How does a nanobody grip a surface made largely of loops? This site on the flagellar assembly factor FliW, from Chloroflexota, mixes prolines, leucines and valines with backbone groups and a few polar side chains. A binder has to cover the greasy parts without leaving the polar ones stripped of water and short of partners.

The target: MQRCDDPTVTLPAKEPSAMPNQLLERSLELTFPEGLVGYPEWSRFILEELPDGGPVAMLQSQDVEEISFLVTVPRLVCPSYAFDTPASVRQLLGLSAGQDPAALCMLVVRQDPLVITANLLGPLLYNPATGLAYQLVLSSSTYSAQHPVVPRGPGSRGD

The starting nanobody: QVQLQESGGGLVQPGGSLRLSCAASGSVSSINAVGWYRQAPGKQREPVAISLSERLTVYAEPVKGRFTISRDNAQNKVYLQMNSLKPEDTAVYYCWLLDSSSSRDSWGQGTQVTVSS

Predicted structure:
Amino acid sequence: MQRCDDPTVTLPAKEPSAMPNQLLERSLELTFPEGLVGYPEWSRFILEELPDGGPVAMLQSQDVEEISFLVTVPRLVCPSYAFDTPASVRQLLGLSAGQDPAALCMLVVRQDPLVITANLLGPLLYNPATGLAYQLVLSSSTYSAQHPVVPRGPGSRGD
Amino acid sequence: QVQLQESGGGLVQPGGSLRLSCAASGSVSSINAVGWYRQAPGKQREPVAISLSERLTVYAEPVKGRFTISRDNAQNKVYLQMNSLKPEDTAVYYCWLLDSSSSRDSWGQGTQVTVSS
């Protein structure tokens, strides 16, 4: 399992400052009442807000301090990304009629060779207003759990 | 679409250093992902250093601690500082940019790095 505290992942040094270093108003608590797929006990997370224009954020577990995930907005890596959200999931998230959930996908960084992939098969859906979240598996789709974020070579076909 | 041109490659002895530069014809902004790939003879092109955002950089294990990616968004340039070079670093190095607003990527034509032995 790829972890965000893997020493191959480099984060910028934190700038010295008493006020901005707290970042208390820039994160969102997410609760996954059913946990993550395969990990039902991992239900509480903090999402560090995505920077304006930045493609990557951190999803930090509040249940297991050592566990965190890199996430991104799926359409930034797959512009045609689309799926229907089941009615039961919409109700679980507390969505209003016609409201779409926000979506994230997990990134996995592997070494030897360096590969960065996005899990487009299992997006994380959430409602910013309620903080409720759900990992939906798109089992009827052709989306990949290992969609390349960085290309393997020039000239991706059908781009 | 952004056009990319690499420079700074060459022949260097083991233990030496080189700095690669990549000039972009369009805007490079803090939201773009940028990176360097390399392709050795008979091998597949592989990522070497990827800056996923201005705050997040990932390096391939064989180059970690020796190579540093950086960017100058004001001048639309991306750099790769390569120190402690080894013969196994010999490859054509390619600049890559993903424009996050359009989800389109661009590649340079490549620059040859040869570490002699």

All structures and binding changes here are computed, and none has been checked by measurement. Numbering runs sequentially along each chain, without an antibody scheme, and residues are the binder's unless marked as the target's.

The first mutant combines p.Arg55Leu and p.Leu56Phe in CDR2 with p.Asp105Met in CDR3. Arg55 has no steady partner, Leu56 rests on target Val56 and Leu70, and Asp105 grazes target Pro151. The swaps are predicted to leave the binder holding far less tightly than the starting baseline. No reliable pose emerges, so contacts cannot explain why.

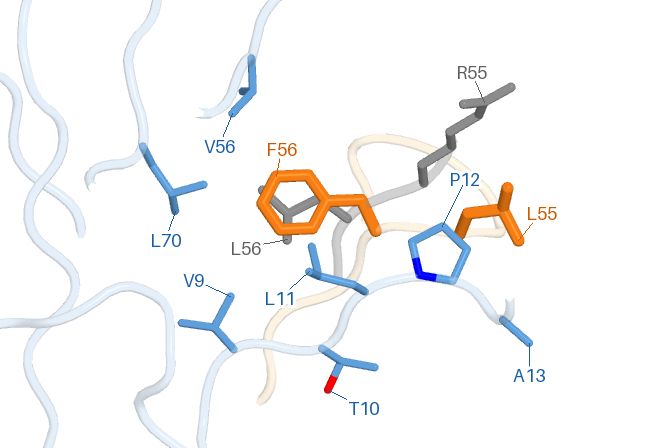
The p.Leu56Phe and p.Arg55Leu swaps, overlaid on the earlier pose near target Val56 and Leu70, with old side chains gray, new ones orange and target residues blue. Dashes in these pictures mark polar contacts in a single prediction; a bond that most other predictions lack is treated as absent in the text.

Next, p.Val58Asn replaces a CDR2 valine lying against target Leu114. This mutant is modelled as a weaker binder, again without a trustworthy pose. Asparagine may lack the compact, beta-branched shape that suits this spot.

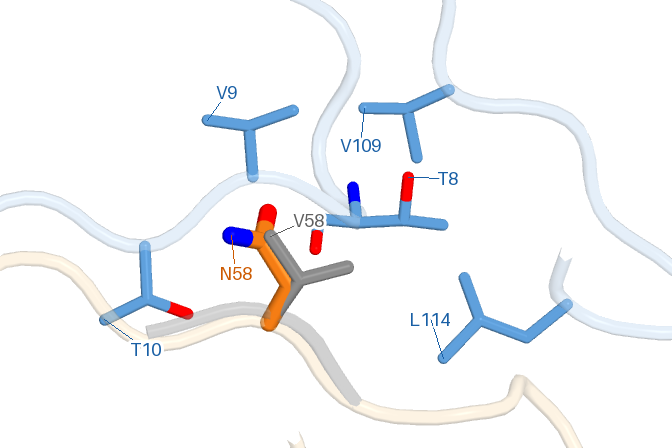
The p.Val58Asn swap, overlaid on the earlier pose near target Val109 and Leu114.

In CDR1, p.Ala33Met lengthens a side chain with no steady contact. Predicted binding improves greatly, and this becomes the baseline. Met33 reaches target Pro55, and the pose shifts, bringing Leu98 and Ser103 onto target Leu76 while Tyr37 releases target Pro151. The flexible, nonpolar methionine probably fills space that alanine leaves empty.

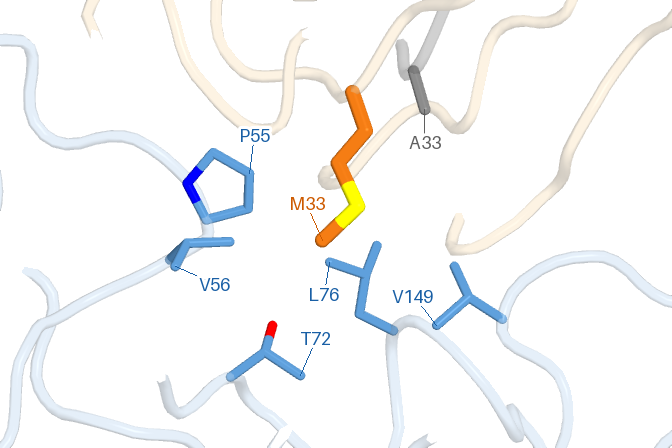
The p.Ala33Met swap amid target Pro55, Leu76 and Val149.

The trio p.Arg55Glu, p.Ser103Gly and p.Asp105Gln follows. Arg55 touches target Pro51, Asp105 meets target Pro151, and Ser103 hydrogen-bonds to the target's Arg75 backbone while contacting its Leu76 and Pro79. Against the baseline, the computed hold is far looser. Glu55 and Gln105 keep their partners, but Gly103 loses the hydrogen bond and most of the packing. Glu55 might also be repelled by nearby target Asp52.

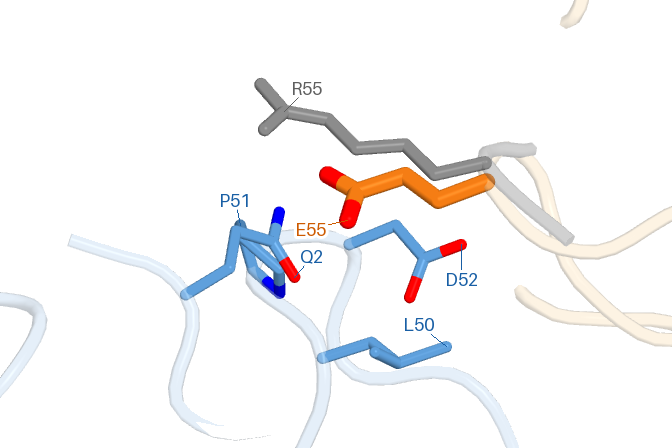
The p.Arg55Glu swap beside target Pro51 and Asp52.

With p.Glu54Val, CDR2 gives up a glutamate that makes a backbone hydrogen bond to target Asp52 despite their like charges. Predicted binding is about unchanged. Valine stays in contact without that bond, and Leu56 picks up target Leu50. The charge clash may cost little to begin with.

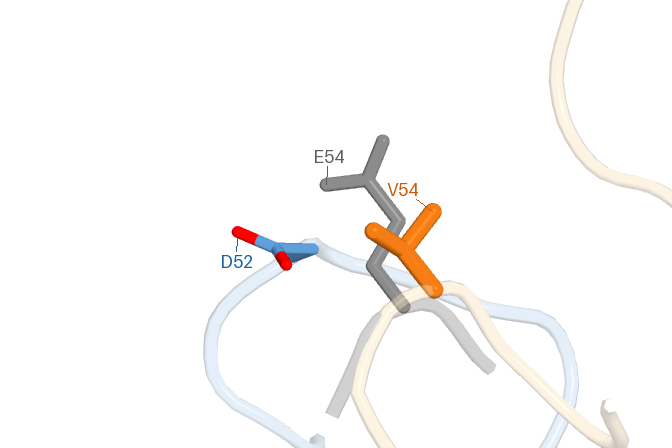
The p.Glu54Val swap beside target Asp52.

Now p.Met33Leu, p.Ser53Trp and p.Val58His arrive together. Met33 sits on target Pro55, Ser53 brushes target Leu50 and Asp52, and Val58 covers target Val109 and Leu114. The combination sharply lowers predicted affinity. In a shifted pose, Leu33 has no steady partner, Trp53 occupies target Pro55 and Val56, and His58 adds target Ile116. Ile31 loses target Gly54 and Pro55, perhaps displaced by the bulky tryptophan.

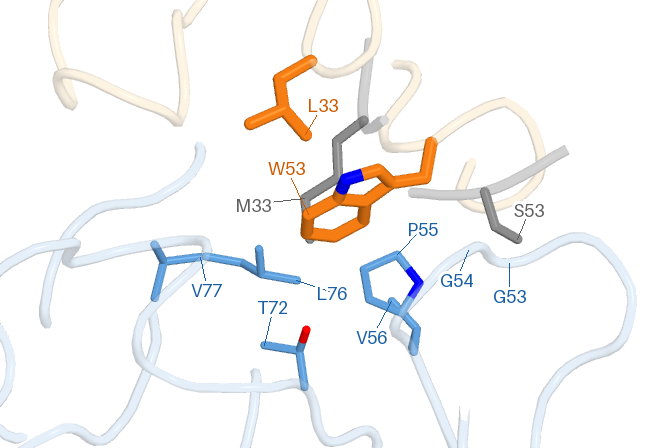
The p.Ser53Trp and p.Met33Leu swaps around target Gly54, Pro55 and Val56.

Another mutant carries p.Leu52Ile, p.Tyr59Phe and p.Leu98Val. Leu52 skims a nonpolar patch including target Ile116, Tyr59 makes a backbone hydrogen bond to target Gln111, and CDR3's Leu98 leans on target Leu76. The swaps are expected to leave the binder attached less tightly. Ile52 settles on target Ile116 and Phe59 keeps the bond, but Val98 loses contact, probably for lack of reach. The pose also shifts, pulling Ile31 and Met33 off target Pro55.

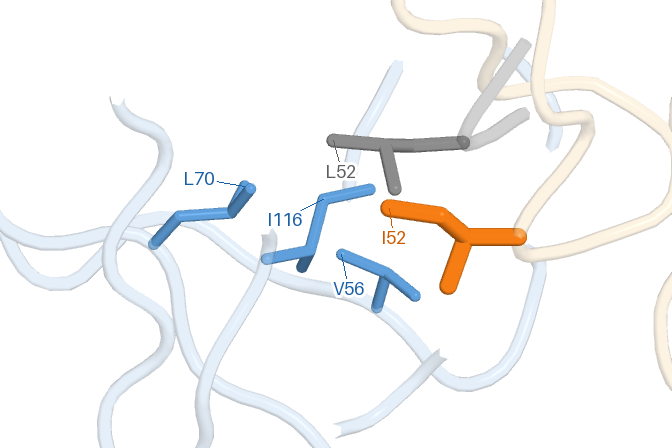
The p.Leu52Ile swap near target Val56, Leu70 and Ile116.

Then p.Glu54Val joins p.Ser102Thr and p.Asp105His. Glu54 contacts target Asp52, Ser102 has no steady partner, and Asp105 touches target Pro151. This mutant is modelled as a poorer binder. Val54 and His105 retain those contacts, while Thr102 grazes target Asn21, to which Ser100 and Ser103 now hydrogen-bond. Ile31 slips off target Pro55, but the contacts offer no clear explanation.

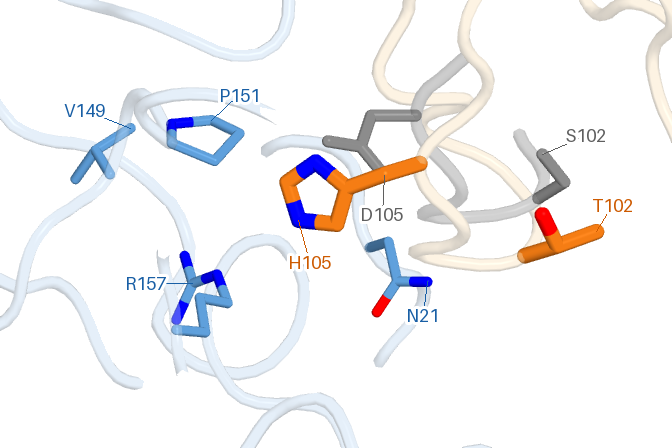
The p.Asp105His and p.Ser102Thr swaps with target Asn21 and Pro151.

The single swap p.Leu56Asn makes a CDR2 contact with target Leu70 polar. Predicted binding stays about level. Asn56 keeps that contact, suggesting that a similar size is enough here.

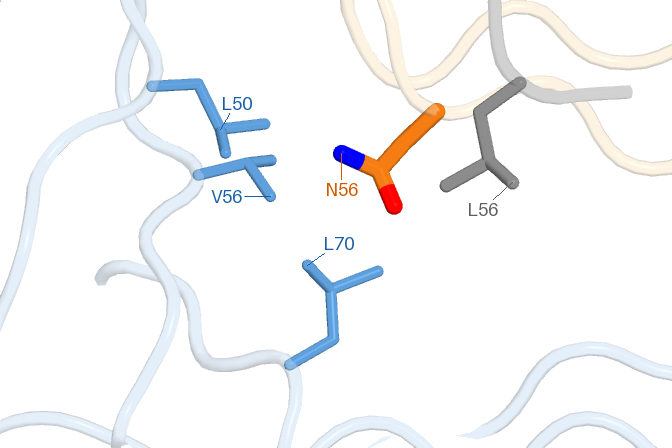
The p.Leu56Asn swap near target Leu50, Val56 and Leu70.

In CDR3, p.Ser103His replaces the serine that bonds to the target's Arg75 backbone and touches its Leu76 and Pro79. The computed hold is neither firmer nor looser than the baseline's. Histidine lies against target Arg75 and Pro79, and its broader surface may offset the missing bond.

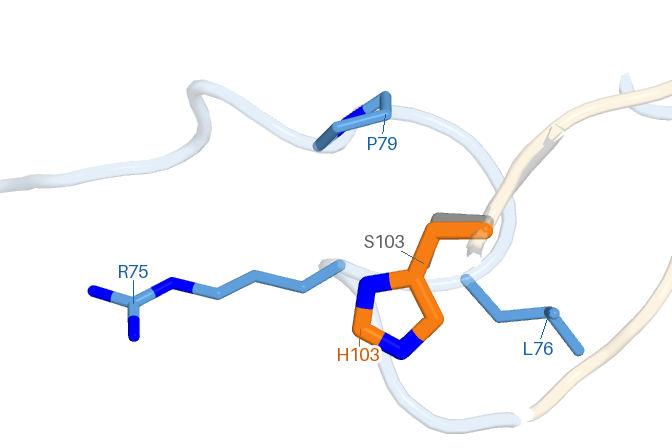
The p.Ser103His swap by target Arg75, Leu76 and Pro79, with the old binder overlaid on the new pose.

Next come p.Ile31Val, p.Tyr59Lys and p.Ser103Gly. CDR1's Ile31 spans target Gly53, Gly54 and Pro55, while Tyr59 and Ser103 bond to target Gln111 and Arg75, respectively. The mutant shows essentially unchanged predicted binding. Although the pose shifts, Val31 keeps target Gly54 and Pro55, and Lys59 keeps the backbone bond. Gly103 makes only glancing contact, so serine's hydrogen bond looks dispensable, at least in this company.

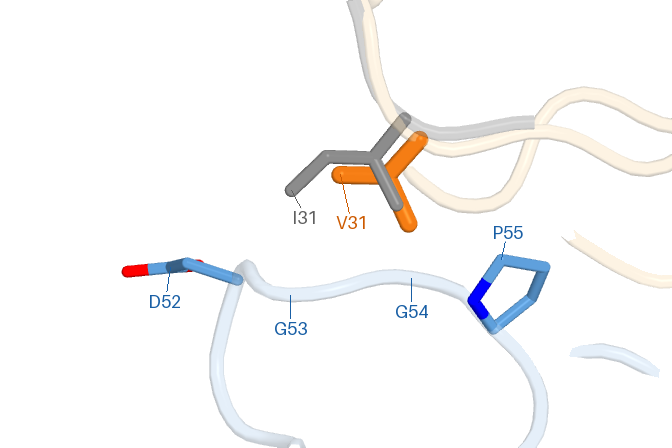
The p.Ile31Val swap along target Gly53, Gly54 and Pro55.

An aromatic set, p.Ser53Tyr, p.Tyr59Trp and p.Ser103Phe, replaces those same two hydrogen-bonding residues and the serine brushing target Leu50 and Asp52. It reduces predicted affinity. Tyr53 bonds to target Asp52 and Phe103 finds target Val56, Thr72, Val77 and Val149, but Trp59 loses its bond. The added bulk may drive the accompanying shift, which takes Ile31 and Met33 off target Pro55.

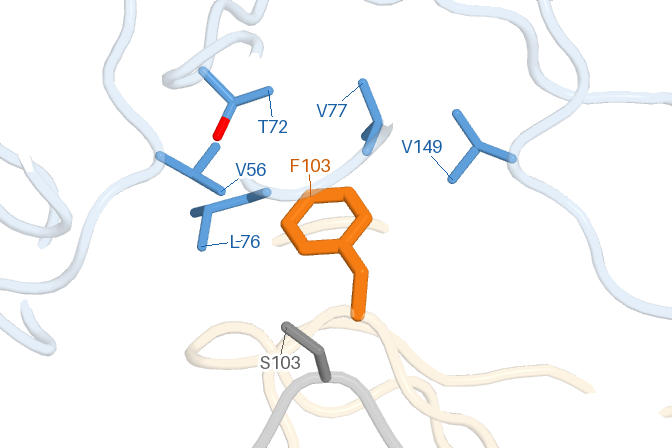
The p.Ser103Phe swap among target Val56, Thr72, Val77 and Val149, with the old binder overlaid on the new pose.

The swaps p.Ser53His, p.Tyr59Phe and p.Leu98Phe alter the light touch on target Leu50 and Asp52, the bond to target Gln111 and the contact with target Leu76. They are predicted to leave the binder holding about as tightly. His53 packs more closely, Phe59 loses the bond, and Phe98 moves to target Arg157. Met33 trades target Pro55 for target Val149, so gains and losses may balance.

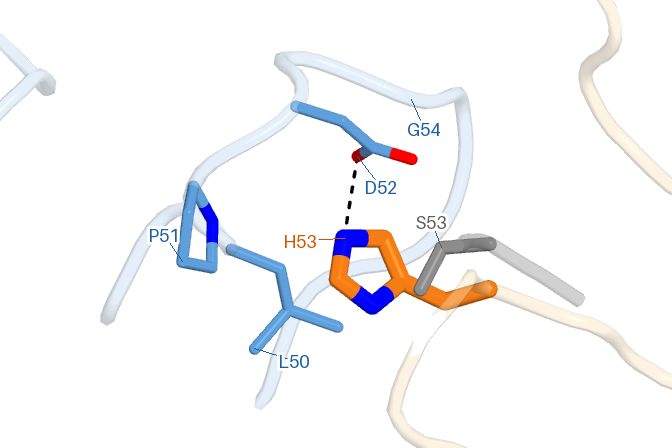
The p.Ser53His swap beside target Leu50 and Asp52.

Another combination is p.Val58Thr, p.Ser100Asn and p.Ser101Asp. Val58 covers target Val109 and Leu114, while in CDR3 Ser100 skims target Pro55 and Leu76 and Ser101 has no steady partner. The mutant is modelled as a better binder and becomes the baseline. Thr58 keeps target Val109 and hydrogen-bonds to target Gln111, which exchanges its earlier bonds for one to Lys64 and a backbone-to-backbone bond with Glu61. Asn100 rests on target Leu76, and Asp101 stays free. Threonine plausibly helps by adding a hydroxyl to valine's shape, though its share cannot be isolated.

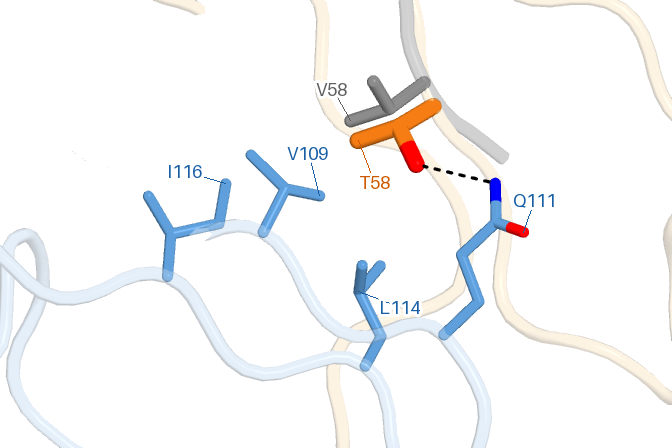
The p.Val58Thr swap with target Val109, Gln111 and Leu114.

From there, p.Thr58Asn, p.Asn100Ser and p.Asp105Asn change the residues meeting target Val109 and Gln111, resting on target Leu76 and grazing target Pro151, respectively. Predicted binding falls. Asn58 touches target Val109 and Leu114, Ser100 barely reaches its partner, and Asn105 settles on target Pro151. Target Gln111 loses its bonds to position 58 and Lys64 and its backbone pairing with Glu61, a likely cause.

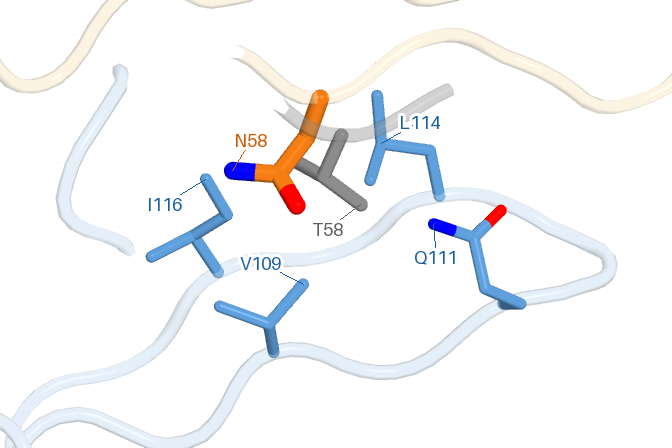
The p.Thr58Asn swap with target Val109, Gln111 and Leu114.

On this baseline, p.Glu54Val again removes the charge beside target Asp52. The computed hold is much the same. Val54 preserves both the packing and the backbone bond, which apparently need no glutamate.

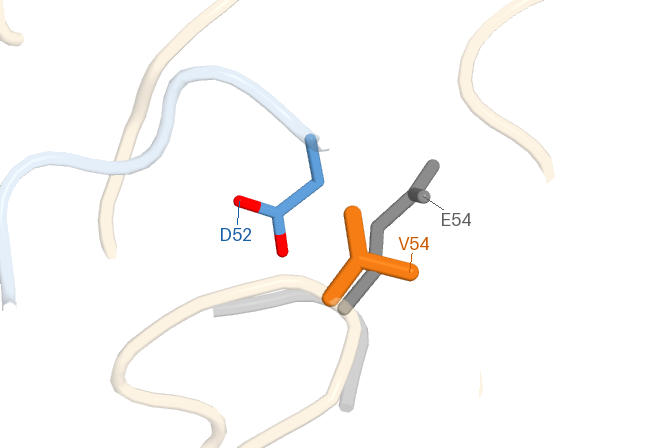
The p.Glu54Val swap next to target Asp52.

The set p.Ile31Leu, p.Tyr59Ser and p.Asp105Tyr changes the isoleucine spanning target Gly53 to Pro55, the tyrosine now skimming target Gln111 and Leu114, and the aspartate grazing target Pro151. The mutant shows greatly reduced predicted binding. Ser59 makes a backbone bond to target Gln111 and Tyr105 bonds to the target's Val149 backbone, but Leu31 has no steady contact and Thr58 leaves target Val109. The lost packing probably outweighs the new bonds.

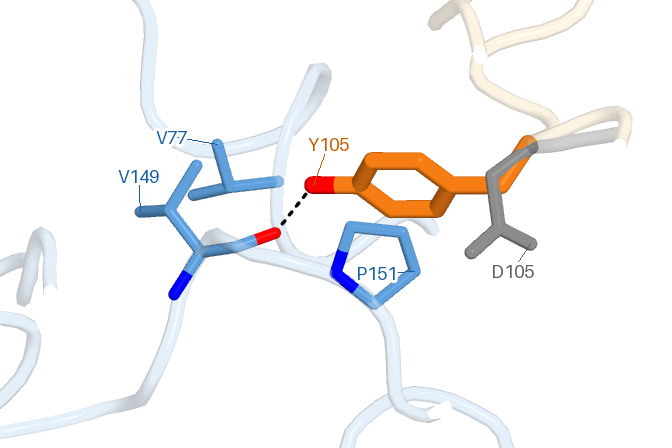
The p.Asp105Tyr swap near target Val77, Val149 and Pro151.

The best design overall carries p.Ala33Met, p.Val58Thr, p.Ser100Asn and p.Ser101Asp, and is predicted, with a confidently modelled interface, to bind far better than the start.

Its sequence: QVQLQESGGGLVQPGGSLRLSCAASGSVSSINMVGWYRQAPGKQREPVAISLSERLTTYAEPVKGRFTISRDNAQNKVYLQMNSLKPEDTAVYYCWLLDNDSSRDSWGQGTQVTVSS

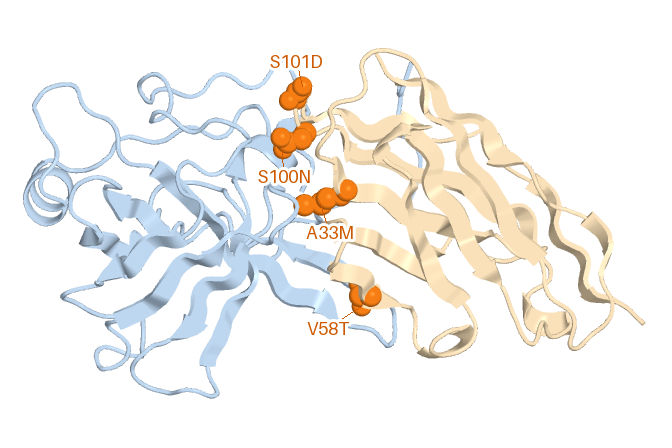
The final complex, with the target pale blue, the binder pale orange and side chains that differ from the start as orange spheres.

So what does FliW want? Most clearly, the predictions favor a long, flexible, nonpolar side chain at position 33, where methionine first meets target Pro55 and ends up against target Val149. With less certainty, they favor beta-branched residues at 31, over the target's Gly53 to Pro55 loop, and at 58, where threonine serves both target Val109 and Gln111. Leu98 and Asn100 cover target Leu76, Ile50 and Leu52 cover target Ile116, and the framework aromatics Tyr37 and Trp107 line the target's Val150 to Pro154 loop.

Positions 54, 56 and 103 each tolerate some change. The predictions argue against asparagine at 58, and against combinations that pull Ile31 off its loop, even when they add contacts or hydrogen bonds elsewhere.